# Side-chain substitutions in a minibinder against a Virgibacillus CopG domain protein

A mostly helical surface that mixes aliphatic side chains with charged and polar ones poses a chemical problem: a binder must cover the nonpolar groups without stranding the polar groups beside them. The site studied here, on a ribbon-helix-helix CopG domain-containing protein from Virgibacillus, was of this kind. All structures and binding effects described below came from prediction rather than measurement.

Target sequence: MEIKIRDVDPTIVKRIDQNAKDKGLSRNAYLKQQLESFAIINGVKNDRVWFEEVLRQVREVLESNYYRLEQLEKQHERVLFLLSLITNVDMEDVHAFLGRQ

Starting binder, 86 residues in three helices: SARQDLQDIINLAEAALKDKRENGLTYKEIIAYLNEILAAAQTALSNLINKGDPSEQDYVAMKDFADIIDVVKAKIEINKARLAAQ

The two are predicted to dock like this:
Amino acid sequence: MEIKIRDVDPTIVKRIDQNAKDKGLSRNAYLKQQLESFAIINGVKNDRVWFEEVLRQVREVLESNYYRLEQLEKQHERVLFLLSLITNVDMEDVHAFLGRQ
Amino acid sequence: SARQDLQDIINLAEAALKDKRENGLTYKEIIAYLNEILAAAQTALSNLINKGDPSEQDYVAMKDFADIIDVVKAKIEINKARLAAQ
Repeated sequence: MEIKIRDVDPTIVKRIDQNAKDKGLSRNAYLKQQLESFAIINGVKNDRVWFEEVLRQVREVLESNYYRLEQLEKQHERVLFLLSLITNVDMEDVHAFLGRQ
Repeated sequence: SARQDLQDIINLAEAALKDKRENGLTYKEIIAYLNEILAAAQTALSNLINKGDPSEQDYVAMKDFADIIDVVKAKIEINKARLAAQ
């Protein structure tokens, strides 16, 4: 479906073209994006949905970073624990060592 | 990745512990396992150093591998001393 808009001020068209260029979009692609935003999201409701999405994304990043650091710490602790078990000295050996003092 | 390298080290250590529990290990065999773990940790640290543009998680992992290297080296020297005392 095609939308035709007449009598648009040339200065406004030039600004639209510059805004499209700044986003790496054609005039048509930029206008289509703006119309979709206008038709789907408007007013205070749109601002709330946007904030909720941004907060959700920030939380996901923070939780992902926390989870990765927690897993590194658990793995590091496990290595140290296993190394202590591999090299653990028998109580007989400890007793013999102390007896030489 | 650093997490995979840590898991590989865990797997090596678990294999060594299983062998110790099932068959026993001489001090020479313990040192051989420790040298294998040392090489894996040194390679993991080298990979992080050579990566370029390290993240905060990469710096944490570097510290963890350096700590593992230090602990393993100390345990190698302890077991060399035990072997020499036989």

Each candidate was made from the working design, the best one up to that point, and compared with it. Substitutions always refer to the binder, and target residues are identified as such.

## The helical face and the adjoining loop

The first candidate combined Gln7 to Thr, Asp64 to Thr, Ile68 to Trp and Asn79 to Leu, and was predicted to perform worse than the working design. On helix 3, Thr64 still rested against target His76 but lacked the aspartate's hydrogen bond. Trp68 formed one instead and kept the packing on target His76 and Val79, while Leu79 reached target Thr87 and Val89. On helix 1, Thr7 made no stable contact, binder Arg3 lost target Gln71 and Gln75, and binder Ile9 lost target Val79. These losses may have outweighed the gains, but no single substitution could be blamed.

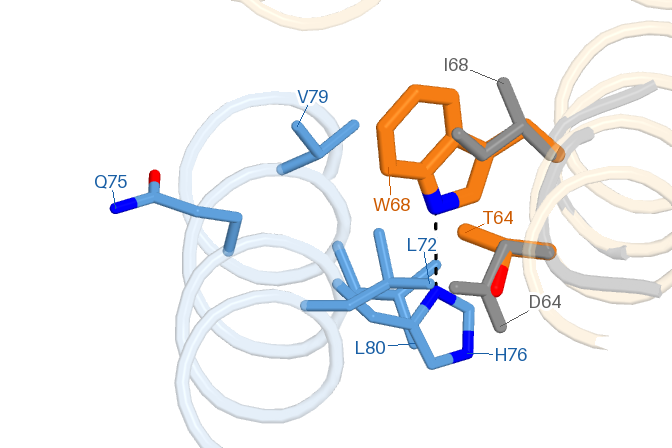
Ile68 to Trp and Asp64 to Thr near target His76 and Val79, with the old binder laid onto the new pose, old side chains in gray, new ones in orange and target residues in blue. Here and below, any dashes link polar atoms that lie close in one sampled model; the discussion ignores those that don't recur across predictions.

Leu17 to Thr, Lys20 to Arg, Leu34 to Arg and Arg82 to Gln together made for a far worse predicted binder. No reliable pose emerged. The original leucines had packed on target Leu85 and Thr87, while binder Lys20 and Arg82 had hydrogen-bonded to the target backbone between Leu85 and Asn88. All four substitutions affected this small region, and their effects could not be separated.

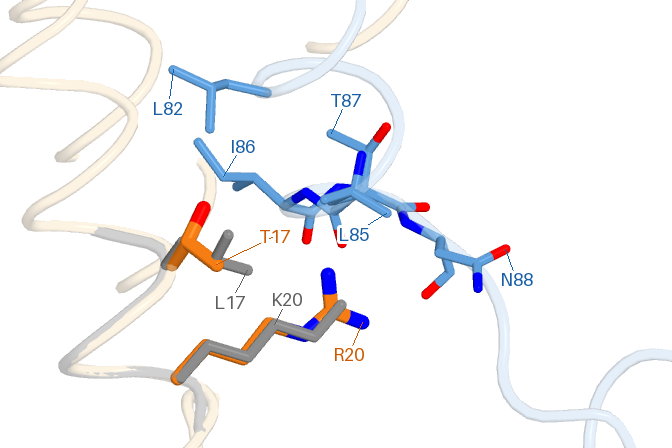
Lys20 to Arg and Leu17 to Thr, laid onto the earlier pose near target Leu85, Ile86 and Asn88.

With Ala2 to Leu, Arg3 to Lys, Leu17 to Arg and Val60 to Leu, predicted binding was severely impaired. The complex could not be modelled with confidence. Ala2 had only grazed the target, but Arg3 had engaged target Gln71, Leu72 and Gln75, and Val60 had covered target Leu69. Arg17 brought a charge where leucine had met target Leu85, a plausible but untested cause.

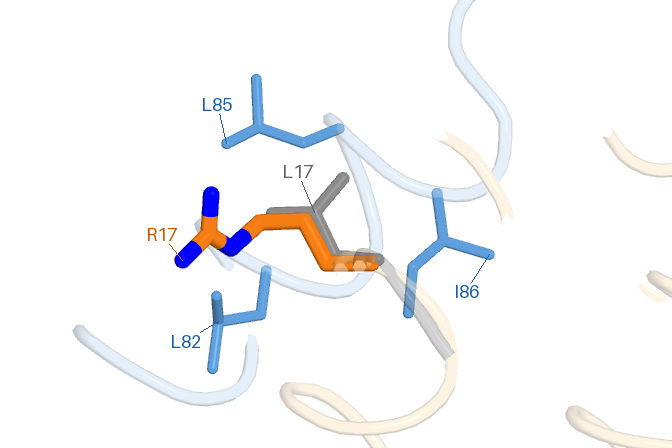
Leu17 to Arg, laid onto the earlier pose beside target Leu82, Leu85 and Ile86.

The Lys20 to Val candidate was predicted to perform far worse than the working design. It gave no dependable pose. On helix 1, the lysine had packed on target Ile86 and hydrogen-bonded to the backbone of target Leu85, Ile86 and Asn88, where a helix gives way to a loop. Helix ends expose carbonyl oxygens that suit an ammonium group, and valine has neither the reach nor a donor to meet them.

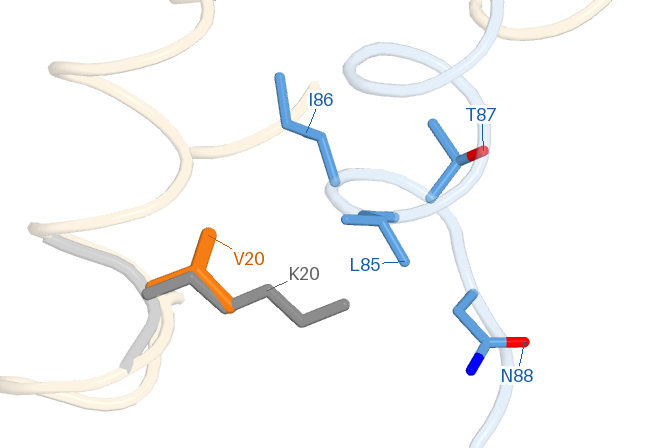
Lys20 to Val, laid onto the earlier pose near target Leu85 through Asn88.

Lys20 to Trp made for a much worse binder in the prediction. Its placement on the target was also uncertain. Tryptophan offers ample surface, but its rigid ring cannot reproduce lysine's hydrogen bonding. Since small and large hydrophobic residues both fared badly, the flexible, charged tip probably mattered more than bulk. The starting sequence remained the working design.

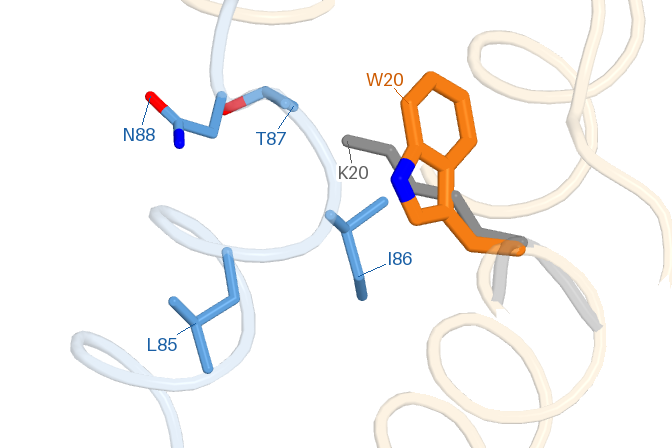
Lys20 to Trp, laid onto the earlier pose near target Leu85 through Asn88.

## Helix 3 along the target

Under Lys75 to Asn, predicted binding improved. Asparagine kept the packing and hydrogen bond with target Thr87, although both this position and binder Ile37 lost target Leu83. Binder Asp67 gained a salt bridge with target Arg100, binder Asp70 met target Leu98, and binder Lys20 switched from the backbone of target Asn88 to its side chain. Removing a charge from this largely nonpolar neighborhood may have let the target's C-terminal segment settle closer. Asn75 was carried forward.

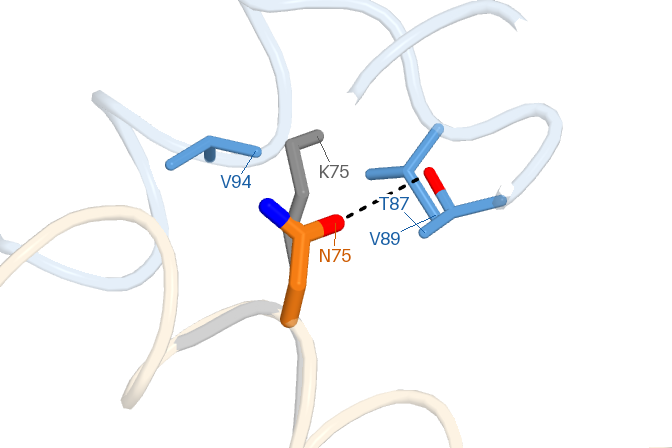
Lys75 to Asn near target Thr87, Val89 and Val94, with the old binder laid onto the new pose.

The Ile68 to Ser candidate performed far worse than the working design in the calculations. No convincing pose was found. Isoleucine had packed on target His76 and Val79 in the middle of the interface, and a small polar serine probably left that surface poorly covered.

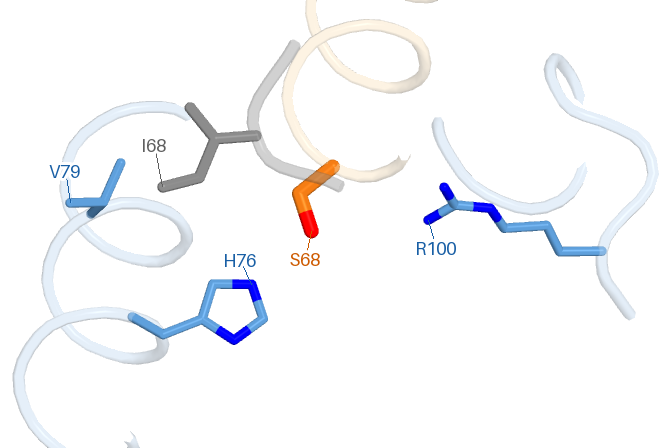
Ile68 to Ser, laid onto the earlier pose near target His76, Val79 and Arg100.

Asp64 to Tyr made for a better predicted binder. Aspartate had contacted only target His76, through packing and a hydrogen bond. Tyrosine gave up that bond but spread across target Leu72, Glu73 and His76, while binder Arg3 lost its packing on target Leu72 and binder Asp67 its packing on target His76. The broad ring probably covered this patch more effectively, and it also removed a negative charge near target Glu73. Tyr64 joined Asn75 in the working design.

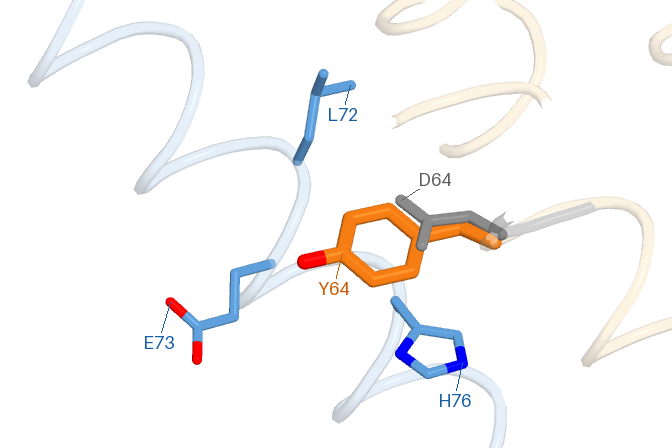
Asp64 to Tyr beside target Leu72, Glu73 and His76.

## The flanks of helices 1 and 3

With Gln7 to Ile, predicted binding was impaired. Both side chains merely brushed target Gln75, so the hydrophobic replacement buried little. The hydrogen bond from the backbone of binder Arg3 to target Gln75 disappeared, suggesting that the native glutamine helped maintain the local polar arrangement.

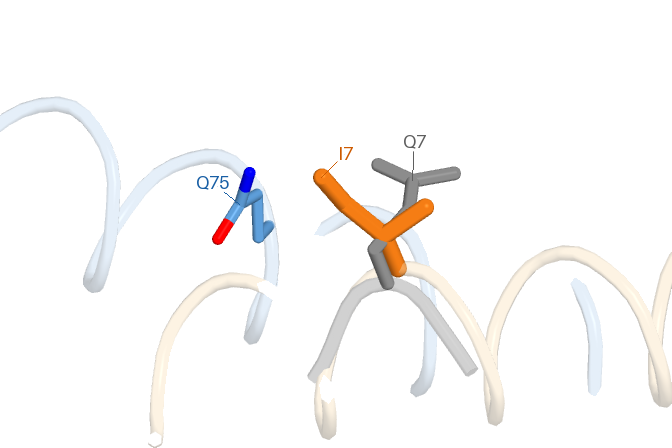
Gln7 to Ile beside target Gln75.

The Ile78 to Trp candidate was expected to perform worse than the working design. Near the end of helix 3, isoleucine had packed on target Val89 and Phe97, whereas tryptophan only skimmed target Thr87. Binder Arg3 and Asp67 gained some packing, but Asp67 and binder Ile68 lost interactions with target His76, and binder Val71 lost target Met91. The ring was probably too large for the space that isoleucine had filled.

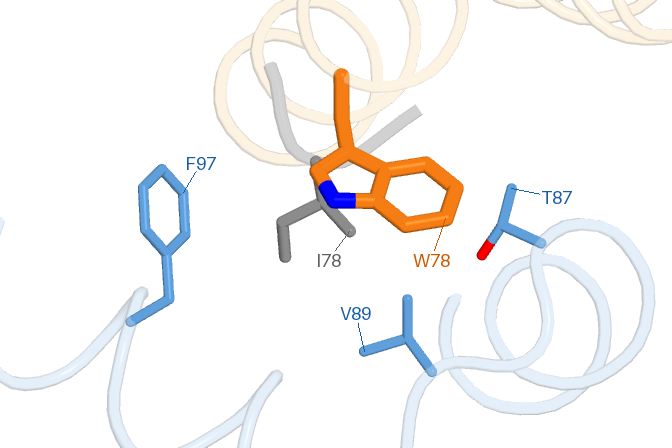
Ile78 to Trp near target Thr87, Val89 and Phe97.

Ile68 to Leu left the binder essentially unchanged in predicted strength. Leucine retained target Val79 but not target His76, and binder Val72 lost target Leu83. Set beside the serine result, this suggested that aliphatic bulk mattered more than exact branching. The working design kept Ile68.

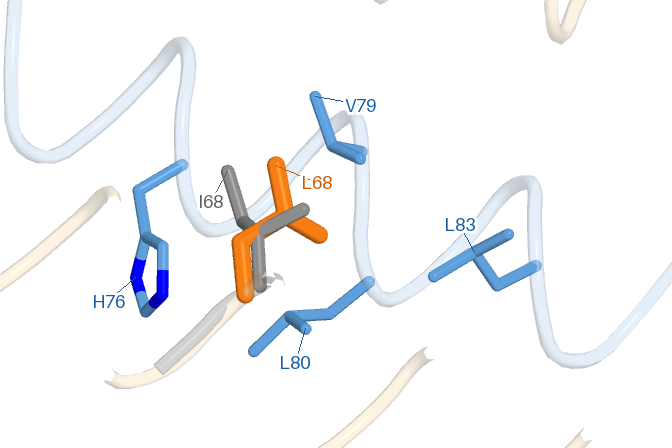
Ile68 to Leu near target His76, Val79, Leu80 and Leu83.

Under Glu56 to Thr, predicted binding was preserved. This helix 3 glutamate had made only glancing contact with target Asn65 and Leu69, and threonine made no lasting contact. There was apparently little to lose at this edge, and the substitution was not adopted.

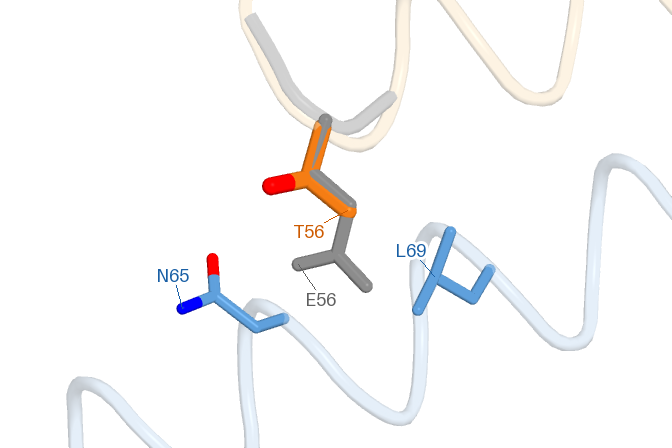
Glu56 to Thr near target Asn65 and Leu69.

The Gln7 to Leu candidate was predicted to perform worse than the working design. Like isoleucine, leucine hardly reached target Gln75, and the backbone hydrogen bond from binder Arg3 was again lost. The repetition pointed to the loss of the glutamine, rather than isoleucine's branching, as the likely difficulty.

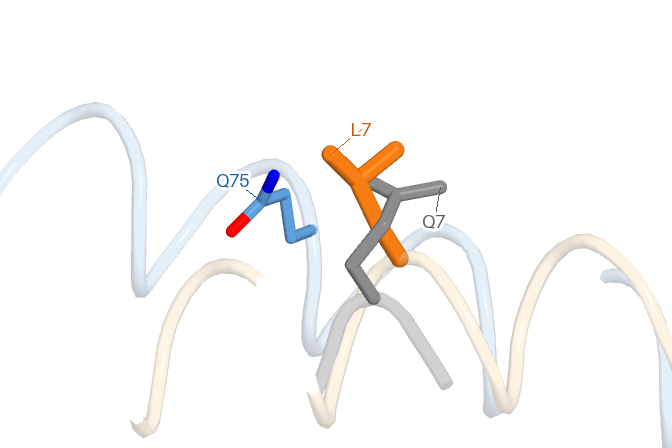
Gln7 to Leu beside target Gln75.

Gln7 to Glu, Ile10 to Leu, Glu14 to Val and Tyr64 to Glu together made for a far worse predicted binder. Glu7 stayed marginal, Leu10 lost target Gln75, and Val14 gave up the salt bridge to target Arg78 and most of the contact with target Leu82. Glu64 covered only target His76 and returned a negative charge near target Glu73. Binder Arg3 also lost target Gln71 and Gln75, and binder Gln57 its hydrogen bond to target Asn65. The decline could not be assigned to any one change.

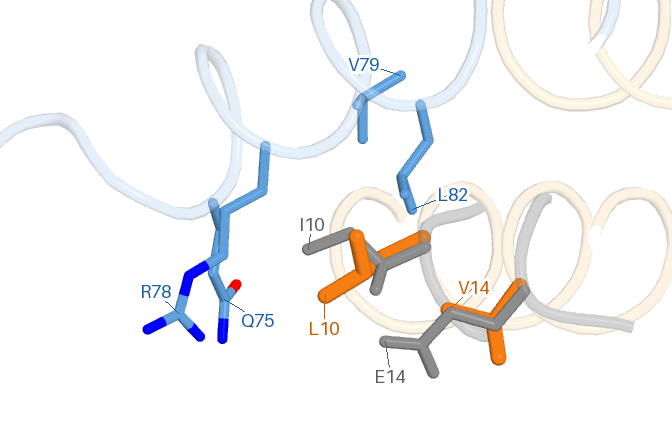
Ile10 to Leu and Glu14 to Val near target Gln75, Arg78, Val79 and Leu82.

With Glu14 to Gln alone, predicted binding was maintained. Glutamine lost the salt bridge to target Arg78 but still packed on target Leu82. The ion pair thus appeared dispensable, perhaps because exposed charges are already well hydrated. Glu14 stayed in the working design.

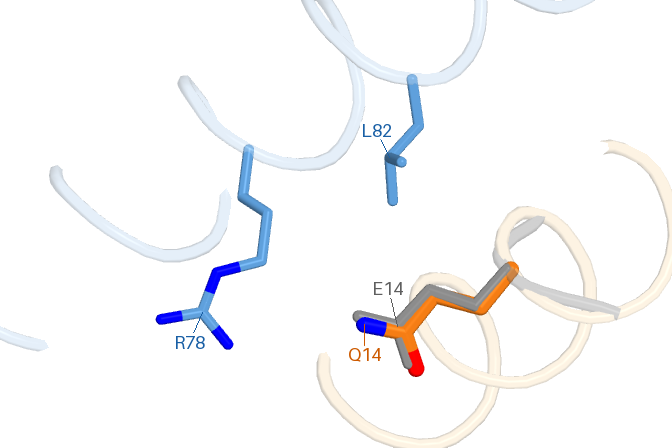
Glu14 to Gln beside target Arg78 and Leu82.

## The surface around target Leu83 and Thr87

The candidate combining Gln42 to Glu, Val71 to Ile, Asn75 to Met and Asn79 to Thr was predicted to outperform the working design. Ile71 kept valine's contacts with target Leu80, Met91 and Val94. Met75 gave up the hydrogen bond to target Thr87 but packed on target Leu83, Thr87 and Val94, as suits a flexible nonpolar chain. Neither Glu42 on helix 2 nor Thr79 held a stable contact, while binder Glu56 gained a hydrogen bond to target Asn65. Methionine's wider coverage was a plausible contributor, but it was not tested alone. All four substitutions were carried forward.

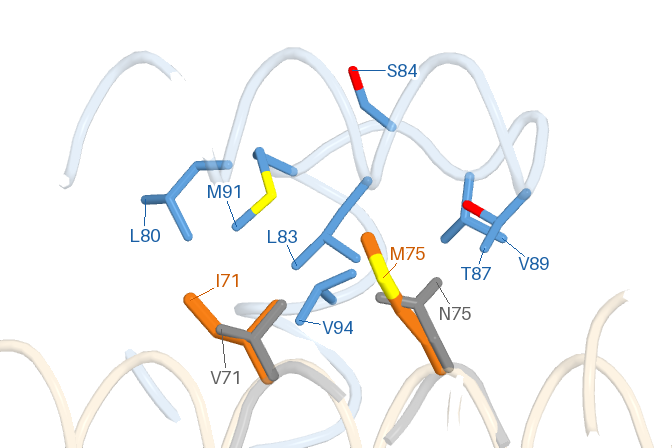
Val71 to Ile and Asn75 to Met near target Leu80, Leu83, Thr87, Met91 and Val94.

Ile71 to Thr made for a binder of about the same predicted strength. Threonine, also beta-branched, still packed on target Leu80, Met91 and Val94, suggesting that a compact branched shape sufficed. Binder Ile37 and Met75 gained contacts with target Leu83 and Val89, respectively, while binder Glu56 and Asp70 lost target Asn65 and Leu98. Ile71 was retained.

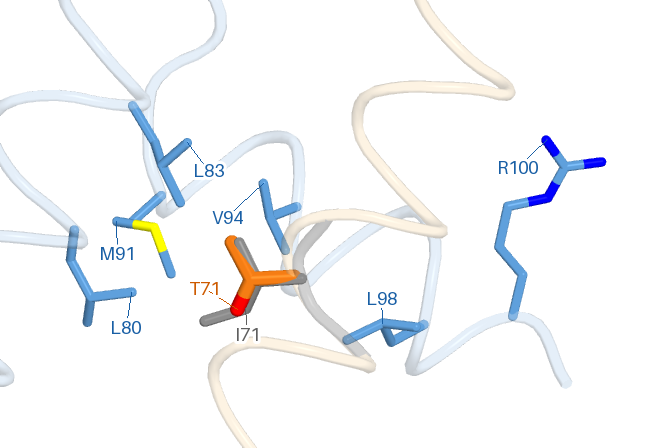
Ile71 to Thr near target Leu80, Leu83, Met91 and Val94.

Under Leu34 to Tyr, predicted binding was impaired. On helix 2, leucine had packed only on target Thr87. Tyrosine added packing on target Leu83 and Ile86, with hydrogen bonds to target Thr87 and the backbone of target Leu83, and other binder residues gained packing on target Leu82 and Ile86. However, binder Met75 lost target Thr87, and binder Glu56 and Arg82 lost hydrogen bonds to target Asn65 and the backbone of target Asn88. The contacts did not clearly explain the decline, although the ring may have crowded its neighbors. Leu34 was kept.

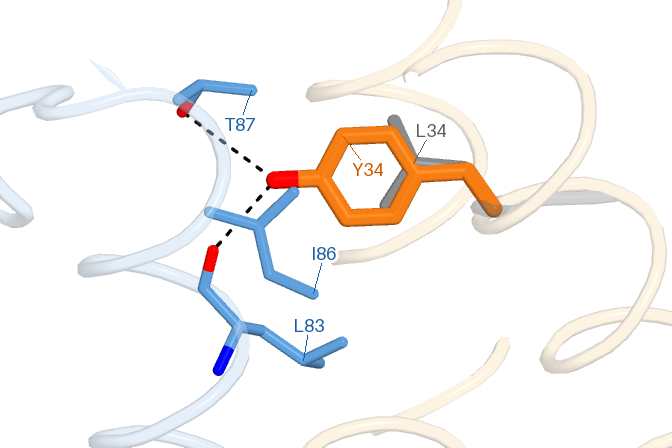
Leu34 to Tyr beside target Leu83, Ile86 and Thr87.

## The interface as a whole

The best design differed from the start by Gln42 to Glu, Asp64 to Tyr, Val71 to Ile, Lys75 to Met and Asn79 to Thr. It was predicted to bind far better, with a confidently modelled interface.

Final binder sequence: SARQDLQDIINLAEAALKDKRENGLTYKEIIAYLNEILAAAETALSNLINKGDPSEQDYVAMKYFADIIDIVKAMIEITKARLAAQ

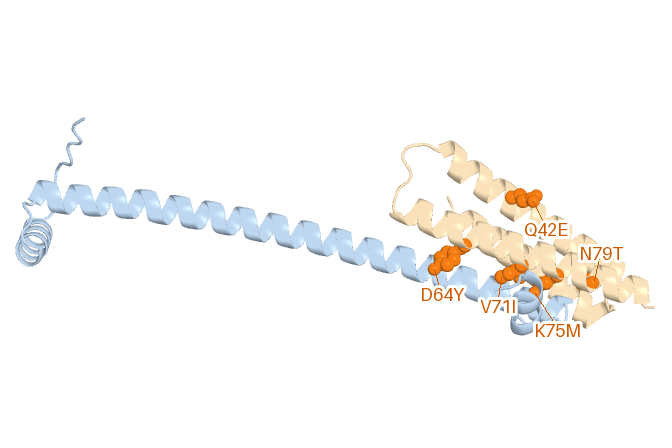
The whole final complex, with the target in pale blue, the binder in pale orange and the side chains that differ from the start as orange spheres.

The predictions favored a continuous, well-fitted nonpolar face along binder helix 3. This meant tyrosine at position 64 across target Leu72, Glu73 and His76, isoleucine or leucine at 68 over target Val79, a compact branched residue at 71, and isoleucine at 78 against target Val89 and Phe97. Position 75 did better uncharged, with methionine in the best combination. Aliphatic residues at binder positions 6, 9, 10, 13, 16 and 17 completed the face from helix 1, although they were not tested singly.

Among polar residues, the predictions favored lysine at binder position 20, capping the target helix at Leu85 and Ile86, and glutamine at 7 beside target Gln75. The charges at binder positions 14 and 56 appeared optional. The models argued against hydrophobic replacements at 7 or 20, a small polar residue at 68, and large aromatic rings at 34 or 78, even where a ring added contacts.